Designing a two-helix minibinder against bacterial superoxide dismutase

The binder covered a surface of bacterial superoxide dismutase built from several helices and neighbouring loops, where aromatic and aliphatic side chains lay among polar and charged ones. All structures and all effects of sequence changes described here were computed, not measured.

Target sequence: MFELPKLDYPYDALEPHIDAHTMEIHHLKHHQGYTDKFNAVLEKYPIIGSMPLENIFQKLNDLEIAEPDRQAIRNNGGGYINHKIFWQSMAPEKQIDHELIKEIETSFGSVENFKQQFSDIAKNQFGSGWAWLVRDQNNALKIYSLLNQDSPYTLGHTPIFNLDVWEHAYYLKYQNKRPDYVEAWWNVLKFL

Starting binder, 63 residues: QLDIAELYEEYRQRIEQLFQEAQQRANNQGDGGGDDEDQRRMDEQLLDALFEVEQEQFELLQQ

Here is the predicted structure of the unmutated complex.
Amino acid sequence: MFELPKLDYPYDALEPHIDAHTMEIHHLKHHQGYTDKFNAVLEKYPIIGSMPLENIFQKLNDLEIAEPDRQAIRNNGGGYINHKIFWQSMAPEKQIDHELIKEIETSFGSVENFKQQFSDIAKNQFGSGWAWLVRDQNNALKIYSLLNQDSPYTLGHTPIFNLDVWEHAYYLKYQNKRPDYVEAWWNVLKFL
Amino acid sequence: QLDIAELYEEYRQRIEQLFQEAQQRANNQGDGGGDDEDQRRMDEQLLDALFEVEQEQFELLQQ
């Protein structure tokens, strides 16, 4: 059984970049909904439900389960883990990761070039989804987007942080202006 | 039968319609709405509707 993660900050802590009403509803209703549906399918498979969270997605295609249930784990479990990563990657005050910054500079030339490329990926994701910074199987930094609730763990990658570009994440404050949301979000990503 | 681009465009139109309806309700209540409780209720209704539309489109893409 997985529980809705607690936030490390109050719902208004990311203002004015992410509005408090969005944070509250996104966490208490949307993330809770994914949590409940994920748990509902895991009740059919207690051994899978006892696995470490990341391992479920790493092994998703190899689990001995019915295909509708695999899809339910992919979608609802994906929604669960993706939002868990999202909340933990943000903070009202920076918690600078100097080693990550060095790796970004090596891989992308500069933090500013990295931010531009990541922002372009987030802005250009067609439809609902997430932008990701991950480590691939060779421990190299990669950026990309994934559709809907797909997880980098299913690709053998290890996520570092993500940005939710589902419309529910920004539409209340930003409407169709996803670029404005992406620009504002850099202020609340804690690592850089 | 619909391709992903057509499903996304229908979804975008429904989201825009939901937002316009919410905006009209806020305008009919005057400046800033009546009180924080009324604005919070309208925000919740919009986000609930957005989420429901998102989940419906997500399920269609899996068929």
């Amino acid at each position: 059984m997985f529980e809705l993660p607690k936030l490390d900050y109050p719902y208004d802590a990311l203002e004015p970049h992410i509005d408090a009403h969005t944070m509250e509803i996104h966490h208490l209703k949307h993330h809770q909904g994914y949590t409940d549906k994920f748990n509902a399918v895991l009740e059919k498979y207690p051994i899978i439900g006892s696995m470490p969270l990341e391992n479920i997605f790493q092994k998703l295609n190899d689990l001995e389960i019915a295909e509708p249930d695999r899809q339910a784990i992919r979608n609802n479990g994906g929604g669960y883990i993706n939002h868990k990563i999202f909340w933990q990657s943000m903070a009202p005050e920076k918690q600078i990761d100097h080693e990550l910054i060095k790796e970004i500079e090596t891989s992308f030339g500069s933090v500013e070039n990295f931010k531009q490329q990541f922002s372009d990926i987030a802005k250009n994701q067609f439809g609902s989804g997430w932008a990701w910074l991950v480590r691939d199987q060779n421990n190299a930094l990669k950026i990309y987007s994934l559709l809907n609730q797909d997880s980098p763990y299913t690709l053998g990658h290890t996520p570092i942080f993500n940005l939710d570009v589902w419309e529910h994440a920004y539409y209340l404050k930003y409407q169709n202006k996803r670029p404005d949301y992406v620009e504002a979000w850099w202020n609340v990503l804690k690592f850089l | 039968q619909l391709d992903i681009a057509e499903l996304y465009e229908e979804y975008r139109q429904r989201i825009e319609q939901l937002f316009q309806e919410a905006q009209q309700r806020a305008n009919n209540q005057g400046d800033g709405g009546g009180d924080d409780e009324d604005q919070r209720r309208m925000d919740e209704q919009l986000l609930d509707a957005l989420f429901e539309v998102e989940q419906e489109q997500f399920e269609l893409l899996q068929q």

In the starting model, the binder's first helix ran past target Phe126, Glu167 and Tyr171. Its second helix made the longer contact, stretching from target His21, past Lys29, Tyr34 and His168, to Asn75. Each variant was made from the best design so far and compared with it.

1. I'd call p.Phe19Arg+p.Arg40Leu+p.Leu46Met+p.Asp48Val a loser for predicted binding. In the starting design, binder Phe19 had rested on target Tyr171 and Gln175, and Leu46 had grazed target Leu172. Binder Arg40 lay against target His21 and formed a salt bridge with Glu24, while binder Asp48 formed one with target Lys29. Giving up an aromatic contact along with these charge pairs may have been too costly. However, the variant could not be placed reliably on the target, so its contacts were unknown and no single replacement could be blamed. The starting design was retained.

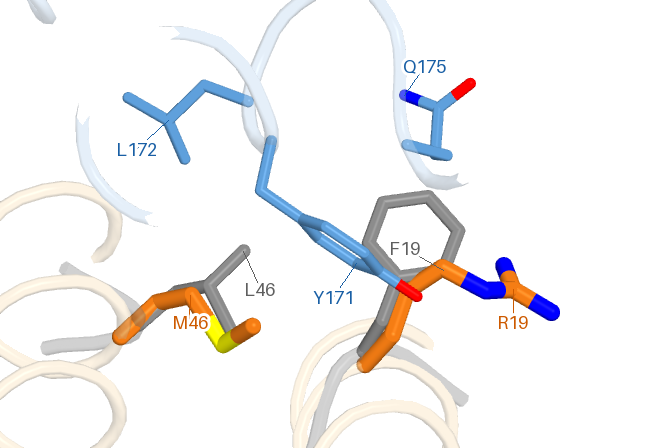
Replacements p.Phe19Arg and p.Leu46Met near target Tyr171, Leu172 and Gln175, with old side chains gray, new ones orange and target residues blue. Each close-up shows one of several predicted models, with close polar atoms joined by dashes; only those that persist from model to model count as bonds in the text.

2. Upon p.Leu46Phe, the complex was predicted to form far more readily. Leucine at this second-helix position had only brushed target Leu172, whereas phenylalanine packed against both Leu172 and Tyr171. The larger, flat ring probably covered hydrophobic surface that leucine could not reach. This apparently outweighed the contacts lost between binder Ala5 and target Phe126, and between binder Leu50 and target Tyr171. The variant became the best design so far.

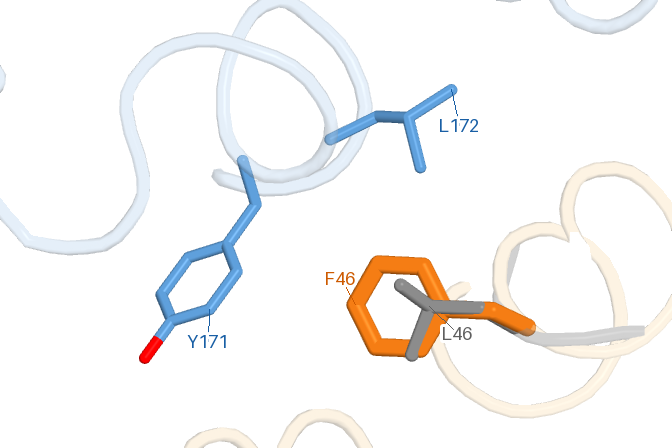
Replacement p.Leu46Phe beside target Tyr171 and Leu172.

3. The p.Asp43Ile variant probably bound less strongly, according to the prediction. Aspartate, in the second helix, had lain against target His21 and Leu172 and formed a hydrogen bond with His21. Isoleucine touched the same residues, but its hydrocarbon side chain could not make that bond. Losing a polar interaction without reaching any new partner may have carried a cost in this background. Asp43 was kept.

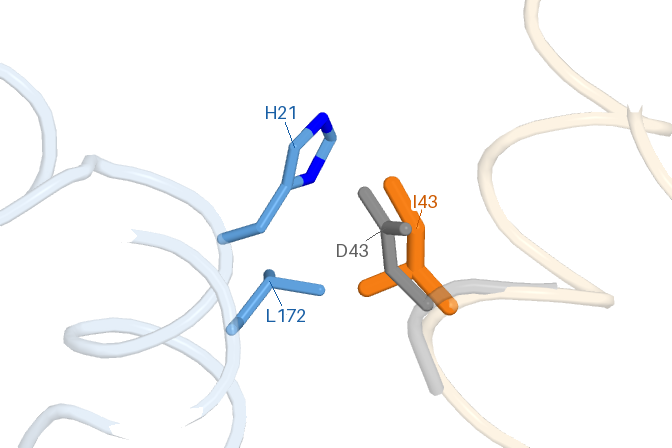
Replacement p.Asp43Ile beside target His21 and Leu172.

4. I'd call p.Ala5Gln neutral for predicted binding. Alanine, near the start of the first helix, had scarcely reached target Phe126, and the longer glutamine settled against it. A flexible polar side chain at the rim of an interface may gain little from such a contact, since it gives up some freedom and hydration to make it. The replacement was not carried forward.

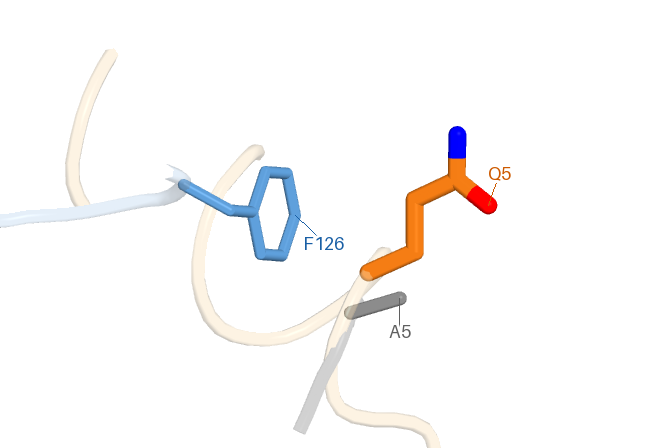
Replacement p.Ala5Gln beside target Phe126.

5. Upon p.Glu16Arg, the modelled complex formed about as readily as before. Both glutamate and arginine at this first-helix position made only glancing contact with target Tyr171. Neither had a charged partner on the target, which may explain why even reversing the charge made little difference. Glu16 remained.

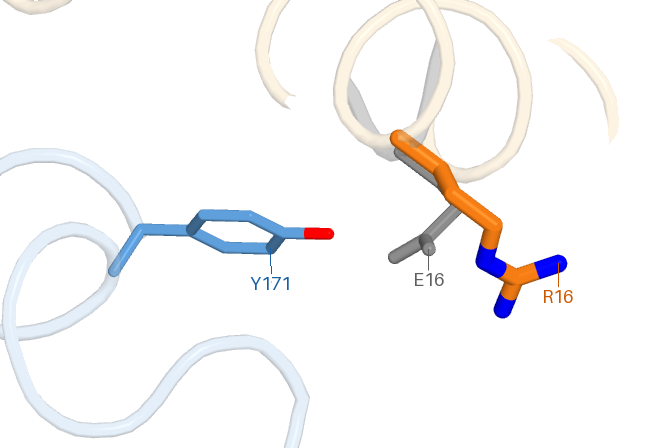
Replacement p.Glu16Arg near target Tyr171.

6. The p.Gln55Ala variant was expected to bind less strongly. Glutamine had extended from the second helix to lie against target Tyr34 and form a hydrogen bond with it. Alanine, with only a methyl group, made no lasting contact. A backbone hydrogen bond between binder Leu47 and target His30 also disappeared. Glutamine's reach and polar tip appeared well suited to the tyrosine and may have helped seat this part of the helix, so Gln55 stayed.

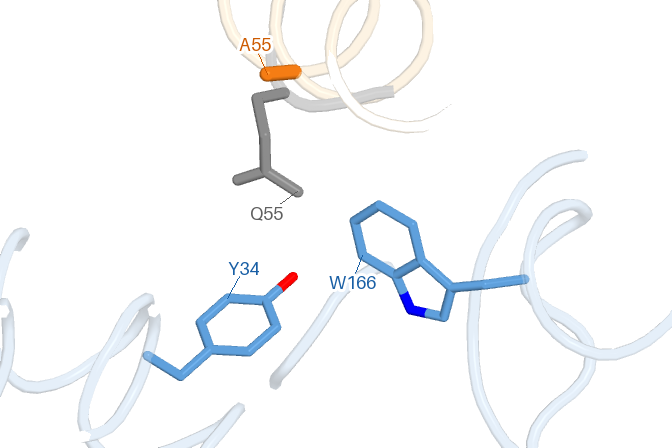
Replacement p.Gln55Ala near target Tyr34 and Trp166.

7. I'd call p.Phe58Glu neutral for computed binding. Phenylalanine, late in the second helix, had packed against target Asn75, Asn148 and Trp166. Glutamate kept the Asn148 and Trp166 contacts but not that with Asn75, which instead formed a hydrogen bond with binder Gln62. This partly polar site evidently did not require an aromatic ring. With no clear gain, the variant was set aside.

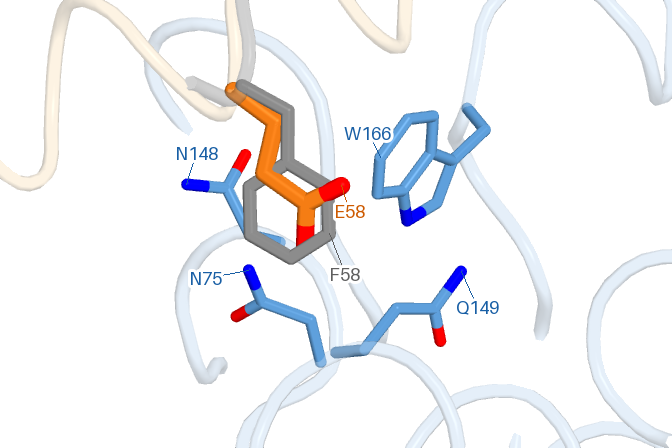
Replacement p.Phe58Glu among target Asn75, Asn148, Gln149 and Trp166.

8. Upon p.Phe58Met, the complex was predicted to form more readily. Methionine retained phenylalanine's contacts with target Asn75, Asn148 and Trp166, and binder Gln62 again gained a hydrogen bond to Asn75. That bond alone could not explain the improvement, because the glutamate variant had it too. More likely, a slender, flexible, uncharged side chain made room for the bond while preserving the packing. This variant became the best design so far.

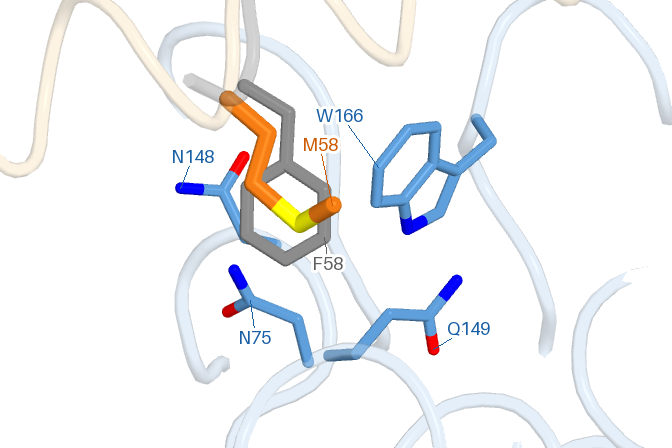
Replacement p.Phe58Met among target Asn75, Asn148, Gln149 and Trp166.

9. The p.Phe46Tyr+p.Leu50Val+p.Phe51Ile+p.Leu61His variant was predicted to bind far less strongly. Along the second helix, Tyr46 kept target Leu172 but lost Tyr171, and Val50 kept target His168 but lost Glu167. Phe51 had packed against target His30, Tyr34 and His168, whereas Ile51 reached only His30. The backbone bond from binder Leu47 to His30 and the packing of binder Gln55 on Tyr34 also vanished.

There were gains at the margins. Where Leu61 had grazed target Asn148, His61 formed a hydrogen bond with it and touched Leu147. Binder Tyr8 and Glu16 gained hydrogen bonds to target Arg178 and Tyr171, respectively. These apparently could not offset the thinner central packing, although the share of each replacement was unresolved. None was kept.

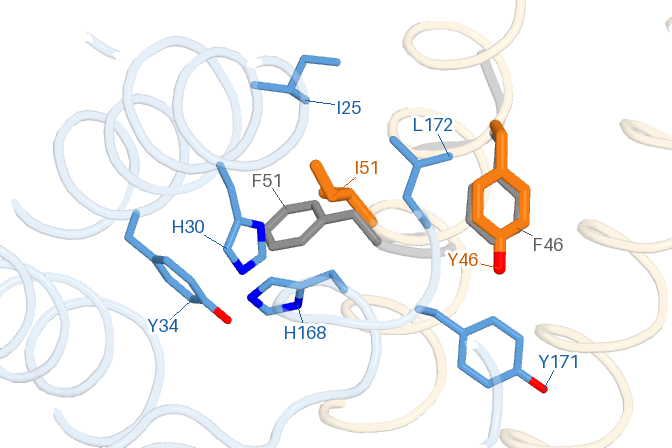
Replacements p.Phe51Ile and p.Phe46Tyr with target Ile25, His30, Tyr34, His168, Tyr171 and Leu172.

10. I'd call p.Tyr11His+p.Phe19Tyr+p.Asp38Ala+p.Gln57Phe a winner for predicted binding. In the first helix, Tyr19 preserved phenylalanine's packing on target Tyr171 and Gln175 and added a hydrogen bond to Gln175, as its hydroxyl group allowed. Binder Glu16 also gained a hydrogen bond to Tyr171. Against this, His11 lost the hydrogen bonds that tyrosine had made with target Ser128 and Glu167, and binder Ile4 left target Phe126. Positions 38 and 57 had no lasting target contact before or after. The new bonds were a plausible source of the gain, but no replacement was tested alone. All four were carried forward in the new best design so far.

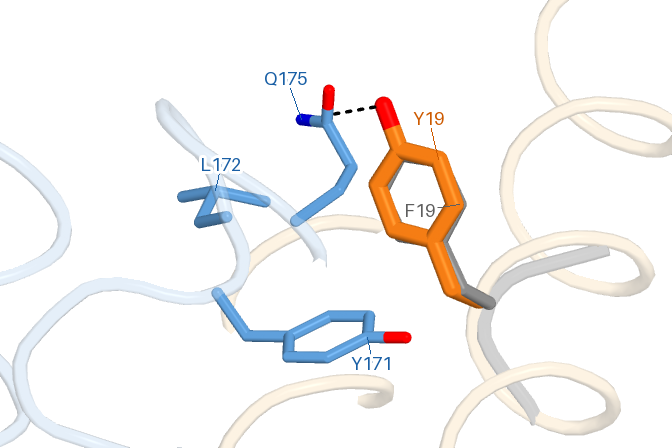
Replacement p.Phe19Tyr beside target Tyr171, Leu172 and Gln175.

11. Upon p.Glu16Tyr+p.Arg40His+p.Gln55Val+p.Gln62His, the modelled complex formed less readily. Tyr16 exchanged glutamate's hydrogen bond to target Tyr171 for packing on Tyr171 and Gln175. His40 still touched target His21 but no longer bonded to it, and a hydrogen bond replaced the salt bridge to Glu24. Val55 lost the hydrogen bond to target Tyr34 and only skimmed Tyr34 and Trp166. His62 kept glutamine's bonds to target Gln71 and Asn75 and added packing on Gln71 and Arg74. Binder Tyr8 also shifted from target Phe126 and Gly127 to Glu167. The loss at position 55 echoed the alanine variant, but its contribution could not be separated. The variant was dropped.

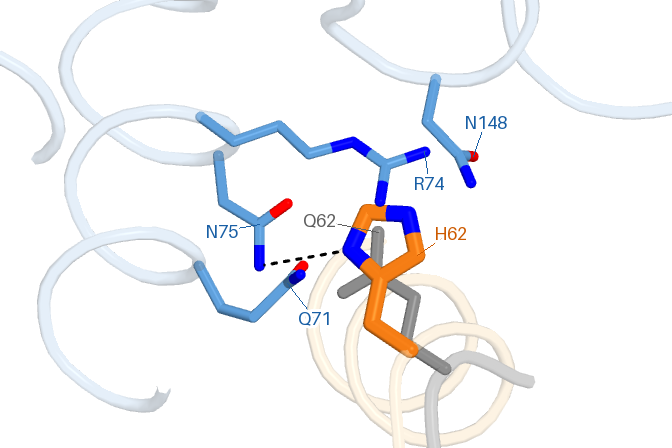
Replacement p.Gln62His near target Gln71, Arg74, Asn75 and Asn148.

12. The p.Phe51Leu variant probably bound less strongly, judging by the model. Leucine kept the contact with target His30 and touched Trp166, but lost Tyr34 and His168. Binder Gln55 also parted from Tyr34, and binder Leu47 lost its backbone bond to His30. New contacts from binder Leu47 and Asp48 did not make up the difference. Since isoleucine had lost the same partners, a broad aromatic ring seemed necessary to span this cluster of target rings. Phe51 was retained.

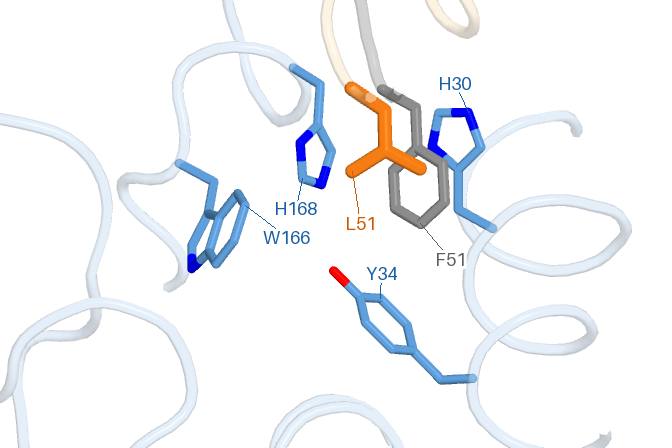
Replacement p.Phe51Leu among target His30, Tyr34, Trp166 and His168.

13. I'd call p.Arg40Phe neutral for expected binding. Arginine's hydrogen bond to target His21 and salt bridge to Glu24 gave way to ring packing on His21, Glu24 and Ile25. Nearby, binder Asp48 gained contacts with target Lys29 and His30, while binder Asp43 packed less against His21. These gains and losses apparently balanced, suggesting that the salt bridge was replaceable. Arg40 nevertheless stayed, as nothing was clearly gained.

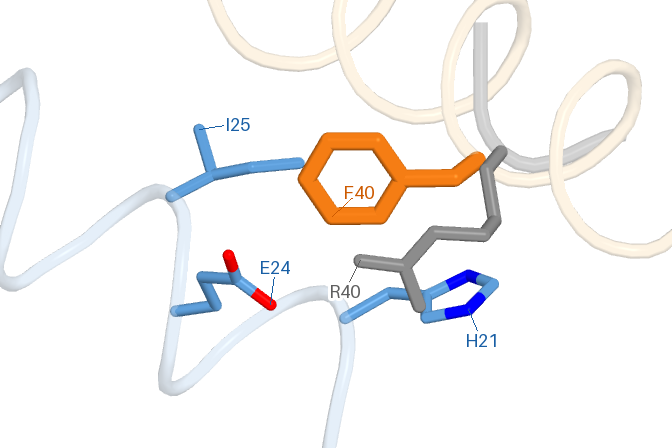
Replacement p.Arg40Phe beside target His21, Glu24 and Ile25.

14. Upon p.Asp43Ile, now made in the updated design, the complex was predicted to form about as readily as before. Isoleucine again kept the packing on target His21 and Leu172 and lost the hydrogen bond to His21. Binder Arg40 also stopped packing on His21. The contacts did not explain why this replacement had been unfavourable earlier but was neutral here, so the bond's value may have depended on the background. Asp43 remained.

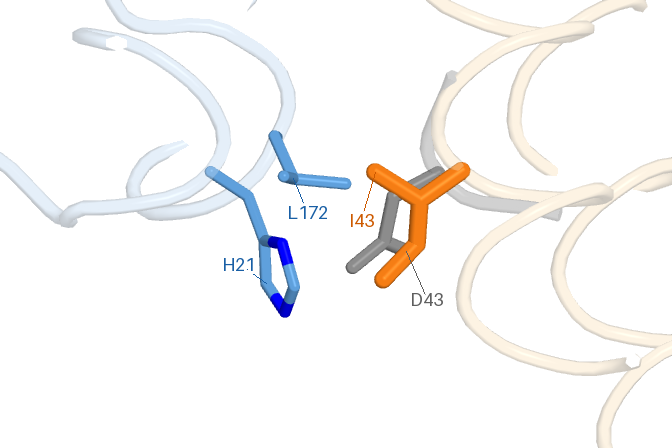
Replacement p.Asp43Ile with target His21 and Leu172.

15. The p.Ile4Pro variant was predicted to bind less strongly. Neither residue made steady contact with the target, so the interface offered no direct explanation. Proline lacks a backbone amide hydrogen and restricts backbone geometry, and it may have disturbed the start of the first helix. Ile4 was kept.

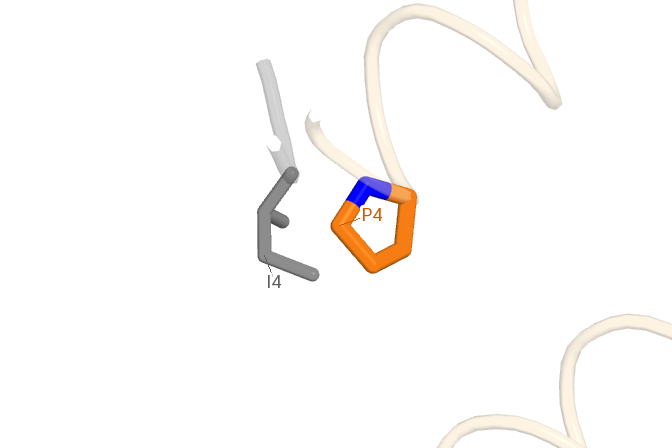
Replacement p.Ile4Pro, with the old binder laid onto the new pose and no target residue close enough to be drawn.

The best design overall was variant 10, carrying p.Tyr11His+p.Phe19Tyr+p.Asp38Ala+p.Leu46Phe+p.Gln57Phe+p.Phe58Met relative to the start. It was predicted to bind far better than the starting design, and its interface was modelled with confidence.

Final binder: QLDIAELYEEHRQRIEQLYQEAQQRANNQGDGGGDDEAQRRMDEQFLDALFEVEQEFMELLQQ

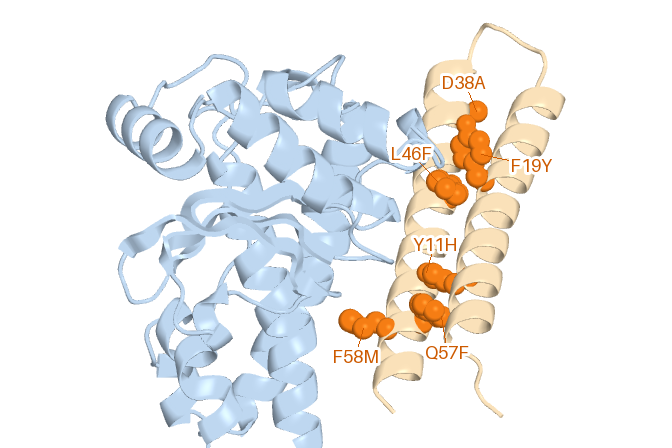
The whole final complex, with the target pale blue, the binder pale orange and side chains that differ from the start shown as orange spheres.

For this target, the predictions favoured an aromatic centre on the binder's second helix, with phenylalanine at position 46 against target Tyr171 and Leu172, and at position 51 across target His30, Tyr34 and His168. They also favoured a long polar side chain at 55, glutamine bonding to target Tyr34, and flexible methionine at 58 against target Asn75, Asn148 and Trp166. Tyrosine at 19 suited target Tyr171 and Gln175, although it was tested only with other replacements. Binder Glu44, Leu47 and Glu54 also contacted the target but were never varied.

Positions 5, 16 and 40 tolerated quite different side chains without predicted gain, and isoleucine offered no advantage over aspartate at 43. The predictions argued against aliphatic side chains at 51, short nonpolar ones at 55, proline at 4, and trading central packing for extra hydrogen bonds at the rim.